# Reshaping a minibinder for a GLPGLI family protein

The target is a GLPGLI family protein from Flavobacteriaceae, possibly a single domain of it. Its binding site combines helices rich in methionine and isoleucine with loops carrying polar and charged side chains.

Target sequence: MKILIIYAYFLLSINSYSQKQIYTGEINYEVNMLVNESKLDSIAKKIKGSENMKKMIISNMKNQKSINFKLKFSKNESIFEEEKRLKINEKKINFTRIMMGNGSYYTNKKTKETLNQKEAYGQLFIVDVSQVEWELTQERKKIDSYVCYKATTFKEVENSKGKNKVEVIAWYTTELPYNFGPNEFNGLPGLILELQEGNLIIKASKINLMNKNVEIKKPSKGKKITLEEFNILSKKMYENRKN

The starting minibinder, with 74 residues and four helices: MTEEEEEKFLQELLSSKDAEEKVMELMEKYGLSPEEALEEYVEDEYDKRVENGDKPEGSITAFMKIIVRALFYS

Co-folded model of the target and the binder:
């Protein structure tokens, strides 16, 4: 009797361990600019200038193509970066890509590191980004087959022209219990499937879960700097360039 | 500058083959924010038009105000 109970306990332990061994995957995200046509029209009416020009700008912004990003993740790490594309087929400036910028985001949930590797001033930087503080809510919706919950925060955006607060809204699912998401946005008790950062909307378009390890390489090339230090450097460099 | 000339300037600005690449280059080389890089790009293209005898009156201000509000003020 005791031997059979020990075997059953051992078998249950093995099965439980095997089910939690590897949770890796890739998420394709589509990024768009949300355009409130009536609000933009109201703003444009307050500005002196050609009415045809205003219509052209608004139309261009409404017709921006989505851009594609990919999140690769393992148990403790993620990398978020734009998918490669053919530039020869593009005829128009894409403001969404400009807003997203260049570079990649690496996250390690054990060390609580978020690193933005990007190029500025003709050199490569590794910017250490502060962890996001979320306000959790009970509001929920389905995204595909996942039940998602709403969380909110604010992002302070600083340049030489001042500071602005940008509202950030994330929809995350506890059914995918990984603390990852687009850009610097992580630390929720589930994977972010939809994120709105001001007028940018980032939506999961494909979720590929893998039962094998995916190597996520921590960025090692570039000058290590904090976000605060990078903002100070950027302000100084902007002022010197203008003289 | 006529309304037709202003429209042509904006069409050239928005549909330039390398416009996005030039703006991104300004961000990468000079660490400009998206707003700063767009302003610099528009100013550079405006200066080229002025040097060629074009004077796009008012279009830069309207363009920047609409774009800035769309990008940073929701």
């Amino acid at each position: 009797m005791k031997i059979l109970i020990i075997y059953a306990y051992f078998l249950l332990s093995i099965n439980s361990y095997s089910q939690k061994q590897i949770y890796t995957g890739e998420i394709n995200y589509e990024v768009n600019m949300l355009v409130n046509e009536s609000k933009l029209d109201s703003i444009a009416k307050k500005i002196k200038g050609s009415e045809n020009m205003k219509k052209m700008i608004i139309s261009n912004m409404k017709n921006q193509k989505s851009i594609n990003f990919k999140l690769k993740f393992s148990k403790n790490e993620s990398i978020f970066e734009e998918e490669k594309r053919l530039k020869i087929n593009e005829k128009k400036i894409n403001f969404t890509r400009i807003m997203m910028g260049n570079g990649s985001y690496y996250t390690n949930k054990k060390t609580k590191e978020t690193l933005n590797q990007k190029e500025a001033y003709g050199q490569l930087f590794i910017v250490d980004v502060s962890q996001v503080e979320w306000e959790l809510t009970q509001e929920r919706k389905k995204i595909d087959s996942y039940v998602c919950y709403k969380a909110t925060t604010f992002k302070e955006v600083e340049n030489s022209k001042g500071k602005n607060k940008v509202e950030v809204i994330a929809w995350y699912t506890t059914e995918l219990p990984y603390n990852f998401g687009p850009n610097e946005f992580n630390g929720l008790p589930g994977l972010i499937l939809e994120l709105q950062e001001g007028n940018l909307i980032i939506k999961a378009s494909k979720i590929n879960l893998m039962n094998k390890n995916v190597e996520i390489k921590k960025p090692s090339k570039g000058k290590k700097i904090t976000l605060e230090e990078f903002n100070i450097l950027s302000k100084k460099m902007y002022e010197n360039r203008k003289n | 500058m006529t309304e037709e000339e202003e429209e042509k300037f904006l069409q050239e600005l928005l549909s330039s083959k390398d416009a996005e690449e030039k703006v991104m280059e300004l961000m990468e080389k000079y660490g400009l924010s998206p707003e700063e890089a767009l302003e610099e790009y528009v100013e550079d293209e405006y200066d080229k038009r002025v040097e060629n005898g074009d004077k796009p009156e008012g279009s830069i201000t309207a363009f920047m105000k609409i774009i800035v509000r769309a990008l940073f003020y929701s």

All structures and outcomes here are computer predictions, untested in the lab. Each candidate makes one or two replacements in the best design so far, called the parent.

## Helix 1 and the middle helices

The first candidate pairs E7Y in helix 1 with K65R in helix 4, and predicted affinity decreases. Glu7 hydrogen-bonds to target Asn52 and rests against Met56. Tyrosine gives up both interactions, though it touches target Asn52 and Met53. Arg65, meanwhile, lets go of target Ile47. Either replacement could be responsible.

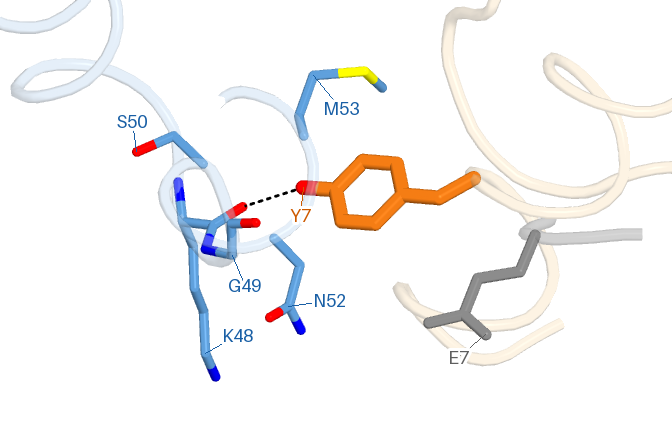
E7Y near target Ser50, Asn52 and Met53, with the old binder overlaid on the new pose, the old side chain gray, the new one orange and target residues blue. The close-ups each come from a single predicted structure, whose polar contacts are dashed; the text goes by what most predictions agree on, which may be fewer bonds.

With P34L, at the start of helix 3, predicted affinity decreases sharply. Pro34 sits against target Ile98 and Met99, while the leucine version cannot be placed reliably on the target. Proline's compact ring may suit both the available space and the first turn of a helix.

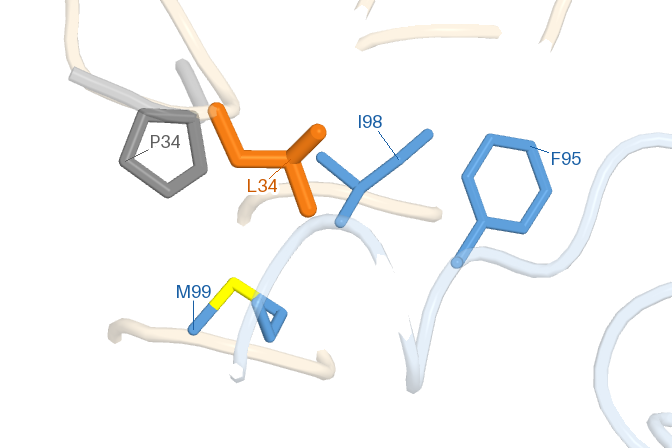
P34L overlaid on the parent's pose, beside target Phe95, Ile98 and Met99.

Back in helix 1, E7L decreases predicted affinity. Leucine keeps contact with target Asn52 and Met56 and adds Met53, but cannot make the hydrogen bond. Tyrosine loses that bond too, suggesting that glutamate's polar tip is worth more here than extra hydrophobic surface.

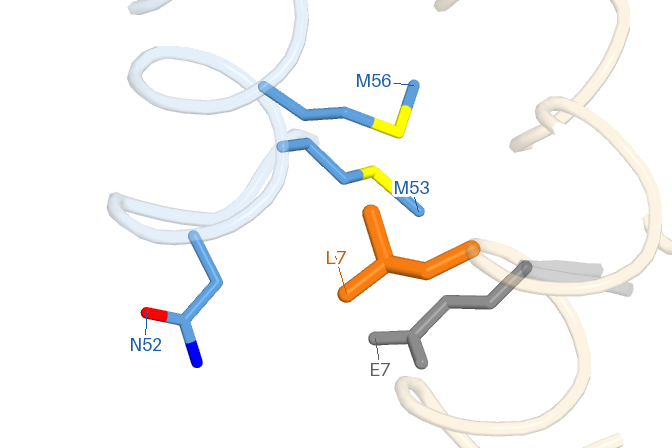
E7L with target Asn52, Met53 and Met56.

Combining M27Y in helix 2 with E36K in helix 3 brings a large decrease in predicted affinity. In the parent, Met27 only grazes the target, whereas Glu36 hydrogen-bonds to target Ser160 and lies against Lys161. Lysine could be repelled there, or tyrosine could crowd the interface, but the candidate has no dependable pose to inspect.

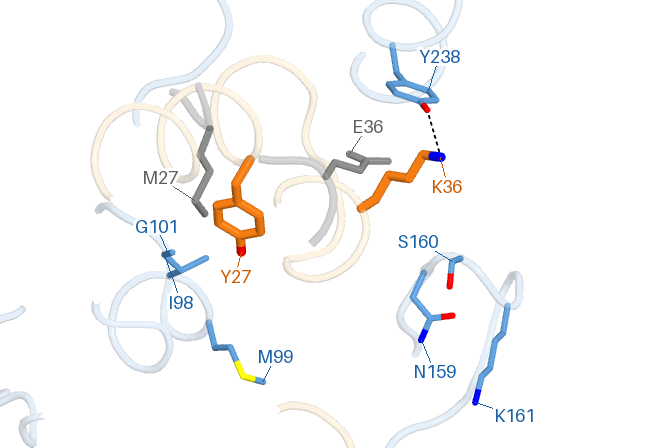
M27Y and E36K with target Ile98, Gly101, Ser160 and Lys161.

Next comes P34Y, and predicted affinity decreases steeply. Proline's fit against target Ile98 and Met99 again gives way to an uncertain arrangement. Leucine and tyrosine are both larger than proline and lack its backbone constraint, so either property could explain the results.

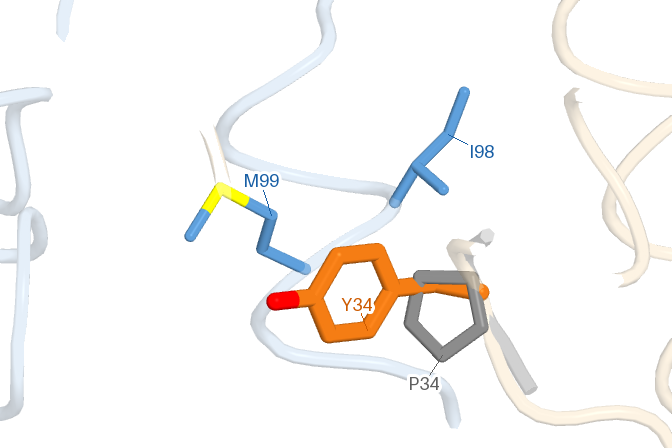
P34Y beside target Ile98 and Met99.

## Helix 4 and the contacts around target Ile93

R69K changes helix 4, and predicted affinity increases. Both side chains are positive and lean on target Ile43, so the local contacts do not explain the gain. Farther away, binder Lys17 gains a salt bridge to target Glu90, and a backbone hydrogen bond to target Ile93 shifts from binder Leu14 to Ser16. This candidate becomes the parent.

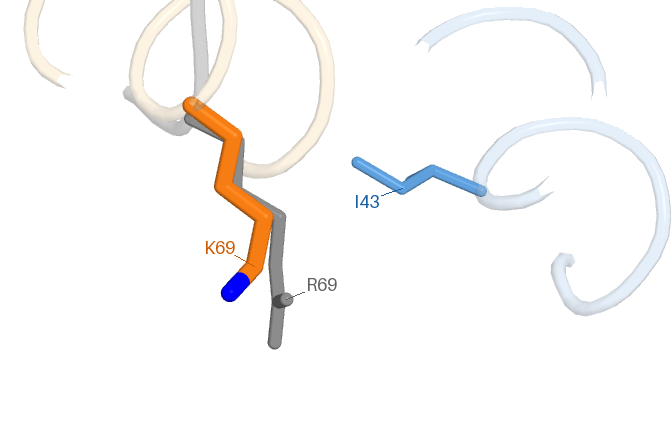
R69K next to target Ile43.

When L32V, in the loop before helix 3, joins L71I in helix 4, predicted affinity decreases greatly. Val32 still touches target Tyr238. Ile71 keeps leucine's contacts with target Met33, Met61, Phe95 and Asn199, and even adds Met99. These contacts offer no clear cause. Both new side chains branch close to the backbone, which might strain the loop or helix.

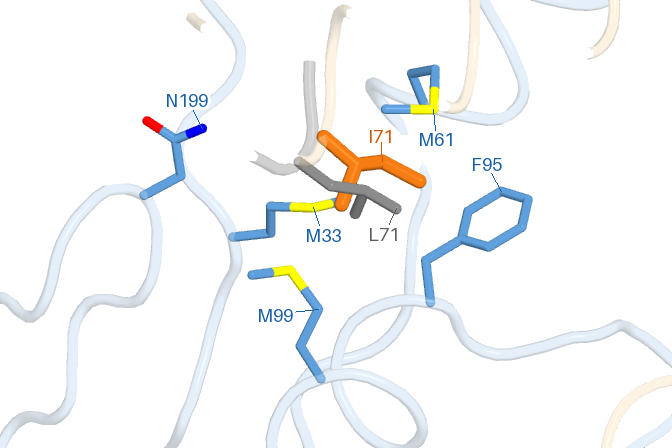
L71I among target Met33, Met61, Phe95, Met99 and Asn199.

E20T, early in helix 2, increases predicted affinity. Glu20 forms a salt bridge with target Arg97 but also sits near the negative Glu90. Threonine hydrogen-bonds to that glutamate, keeps a bond to the backbone of target Asn94 and still touches Arg97. Relief from repulsion plausibly outweighs the lost salt bridge, and Thr20 is carried forward.

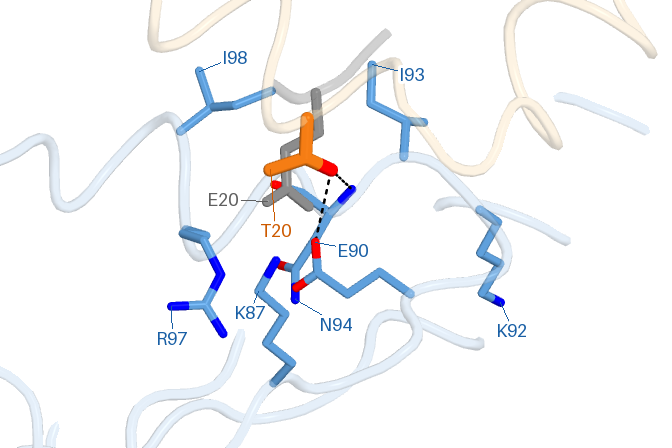
E20T with target Glu90, Ile93, Asn94 and Arg97.

For L14Q in helix 1 together with A19L in helix 2, the decrease in predicted affinity is large. Leu14 nestles against target Met56, Asn60 and Phe95, while glutamine makes only glancing contact and loses the backbone bond to Ile93. Leu19 touches target Ile93 as alanine does. Lost packing at position 14 is a likely cause, though added bulk at 19 may contribute.

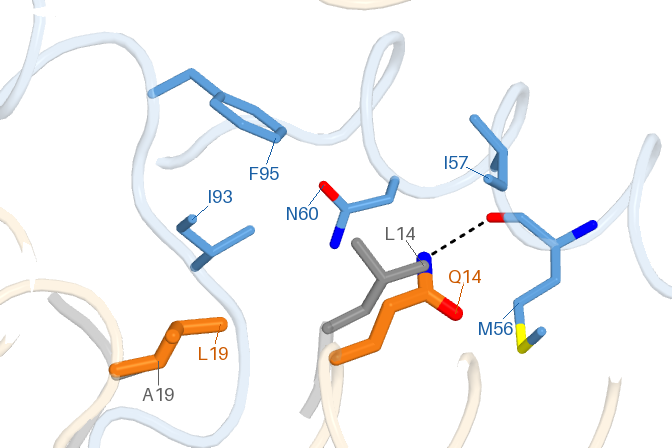
L14Q and A19L with target Met56, Asn60, Ile93 and Phe95.

## The hydrophobic faces of helices 1 and 4

The pair L10I and I66T leaves predicted affinity about the same. Ile10 keeps target Met53 and Met56 but loses Ile57, and Thr66 trades target Ala44, Ile47 and Ile57 for Ile43. Other residues may compensate, since binder Leu14 now reaches target Ile57 and binder Phe63 reaches target Ile47. The parent stays unchanged.

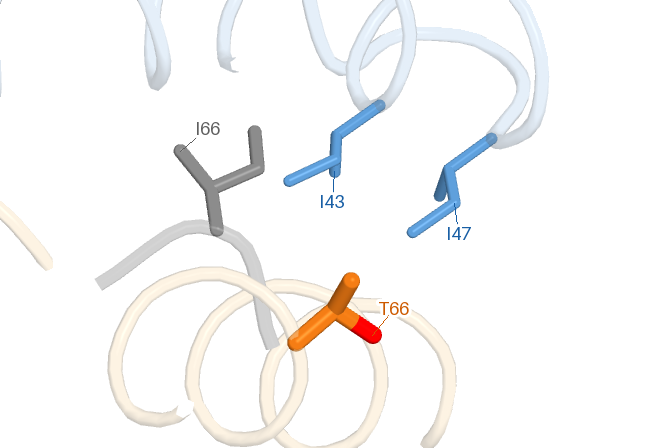
I66T near target Ile43 and Ile47, with the old binder overlaid on the new pose.

With L14H alone, predicted affinity decreases sharply. Histidine retains contact with target Phe95 and the backbone bond to Ile93, and adds a hydrogen bond to Asn60, but no longer packs against Met56. Taken with the glutamine result, this suggests that the position needs a hydrophobic side chain more than another hydrogen bond.

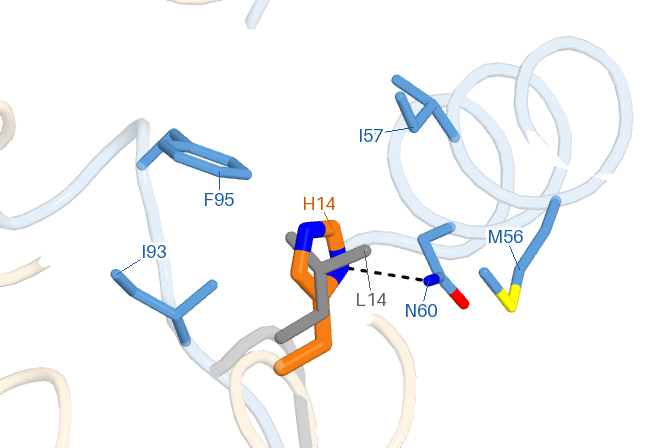
L14H among target Met56, Asn60, Ile93 and Phe95.

Another candidate combines K29E in helix 2 with A70L in helix 4, and predicted affinity increases. Position 29 bonds to target Tyr121 through its backbone with either side chain. Leu70 keeps alanine's backbone bond to target Asn199 and adds contacts with Leu40 and Met61, apparently filling hydrophobic space. Both replacements enter the parent.

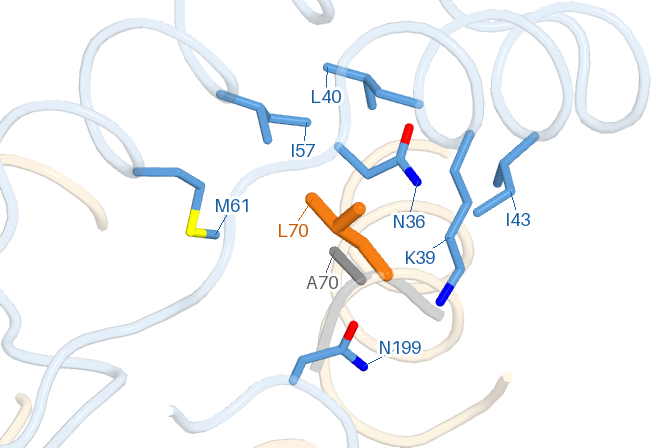
A70L with target Leu40, Ile43, Met61 and Asn199.

L70A restores alanine while retaining Glu29, and predicted affinity decreases. The small side chain touches target Met61 but cannot reach Leu40. This single replacement shows that Leu70 contributes in the model, although it leaves the value of Glu29 unsettled. Leucine stays.

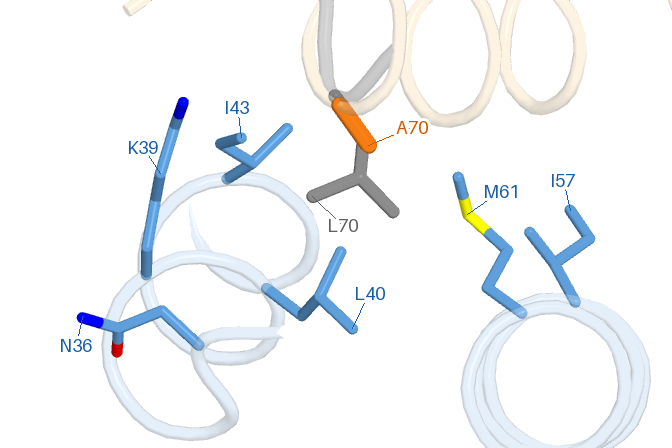
L70A with target Leu40, Ile43, Ile57 and Met61.

## Charged patches and the helix 4 surface

Making E35D and E40R together in helix 3 decreases predicted affinity. Asp35 gains a hydrogen bond to target Asn159, which Glu35 only brushes. Arg40, however, turns a salt bridge with target Arg241 into a meeting of two positive charges. That reversal is the likelier cause, though it is not tested alone.

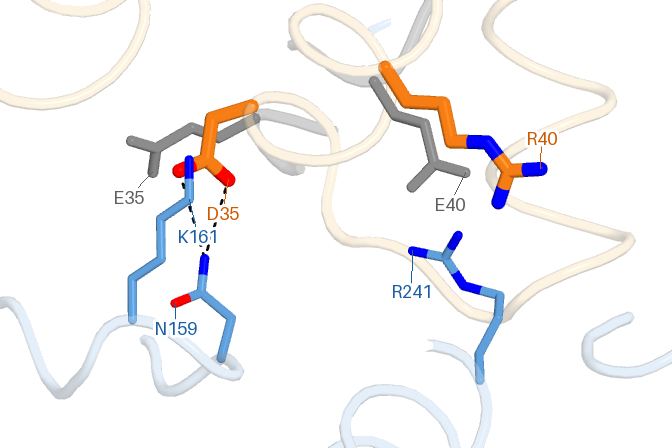
E35D and E40R with target Asn159, Lys161 and Arg241.

T20E in helix 2 arrives with K69F in helix 4, and predicted affinity decreases. Glu20 recovers its salt bridge to target Arg97, along with its closeness to the like-charged Glu90. Phe69 keeps target Ile43 but loses lysine's contact with Ile47. The result agrees with the earlier preference for threonine, but phenylalanine may share the cost.

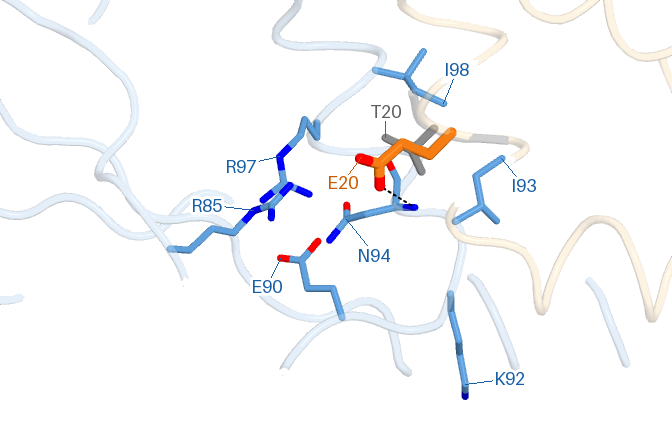
T20E near target Glu90, Ile93, Asn94 and Arg97.

I67E, in helix 4, produces a large decrease in predicted affinity. Isoleucine lies against target Ile57, Met61 and Phe95, and glutamate keeps only the first of these. Besides the lost packing, there is probably a penalty for drawing a charge away from water and into a hydrophobic patch.

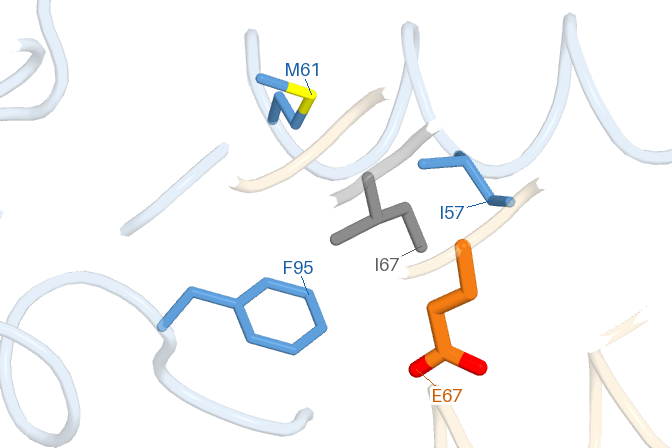
I67E with target Ile57, Met61 and Phe95.

## The whole interface

The best design carries E20T, K29E, R69K and A70L, and its predicted affinity is far higher than that of the starting binder.

Final sequence: MTEEEEEKFLQELLSSKDATEKVMELMEEYGLSPEEALEEYVEDEYDKRVENGDKPEGSITAFMKIIVKLLFYS

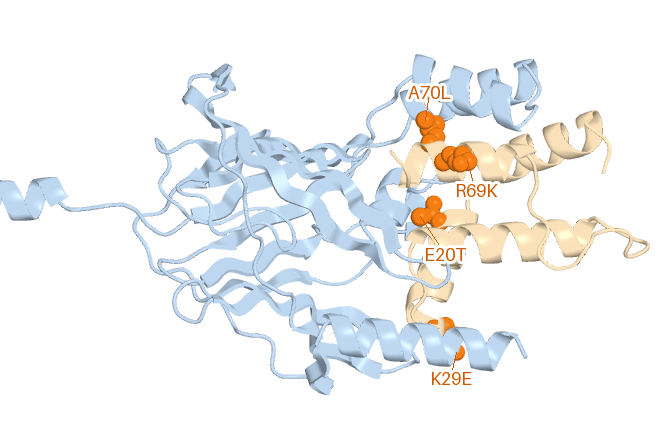
The final complex, with the target pale blue, the binder pale orange and side chains that differ from the start shown as orange spheres.

The predictions favor a binder that covers the target's hydrophobic patch with nonpolar side chains: Leu14 against target Met56 and Phe95, Ile67 against Ile57, Met61 and Phe95, and Leu70 reaching Leu40. They also favor proline at binder position 34, beside target Ile98 and Met99. Binder positions 10 and 66 appear more forgiving.

Around that patch, the preferred binder residues are a hydrogen-bonding glutamate at 7, a small neutral threonine at 20 near target Glu90, and lysine over arginine at 69. Paired replacements give less direct support for keeping binder Leu32 and Leu71, and for glutamates at 36 and 40, near target Ser160 and Arg241 respectively. The changes to avoid, as modelled, are polar or charged side chains at 14 and 67, bulky ones at 34, and charges that face a like charge on the target.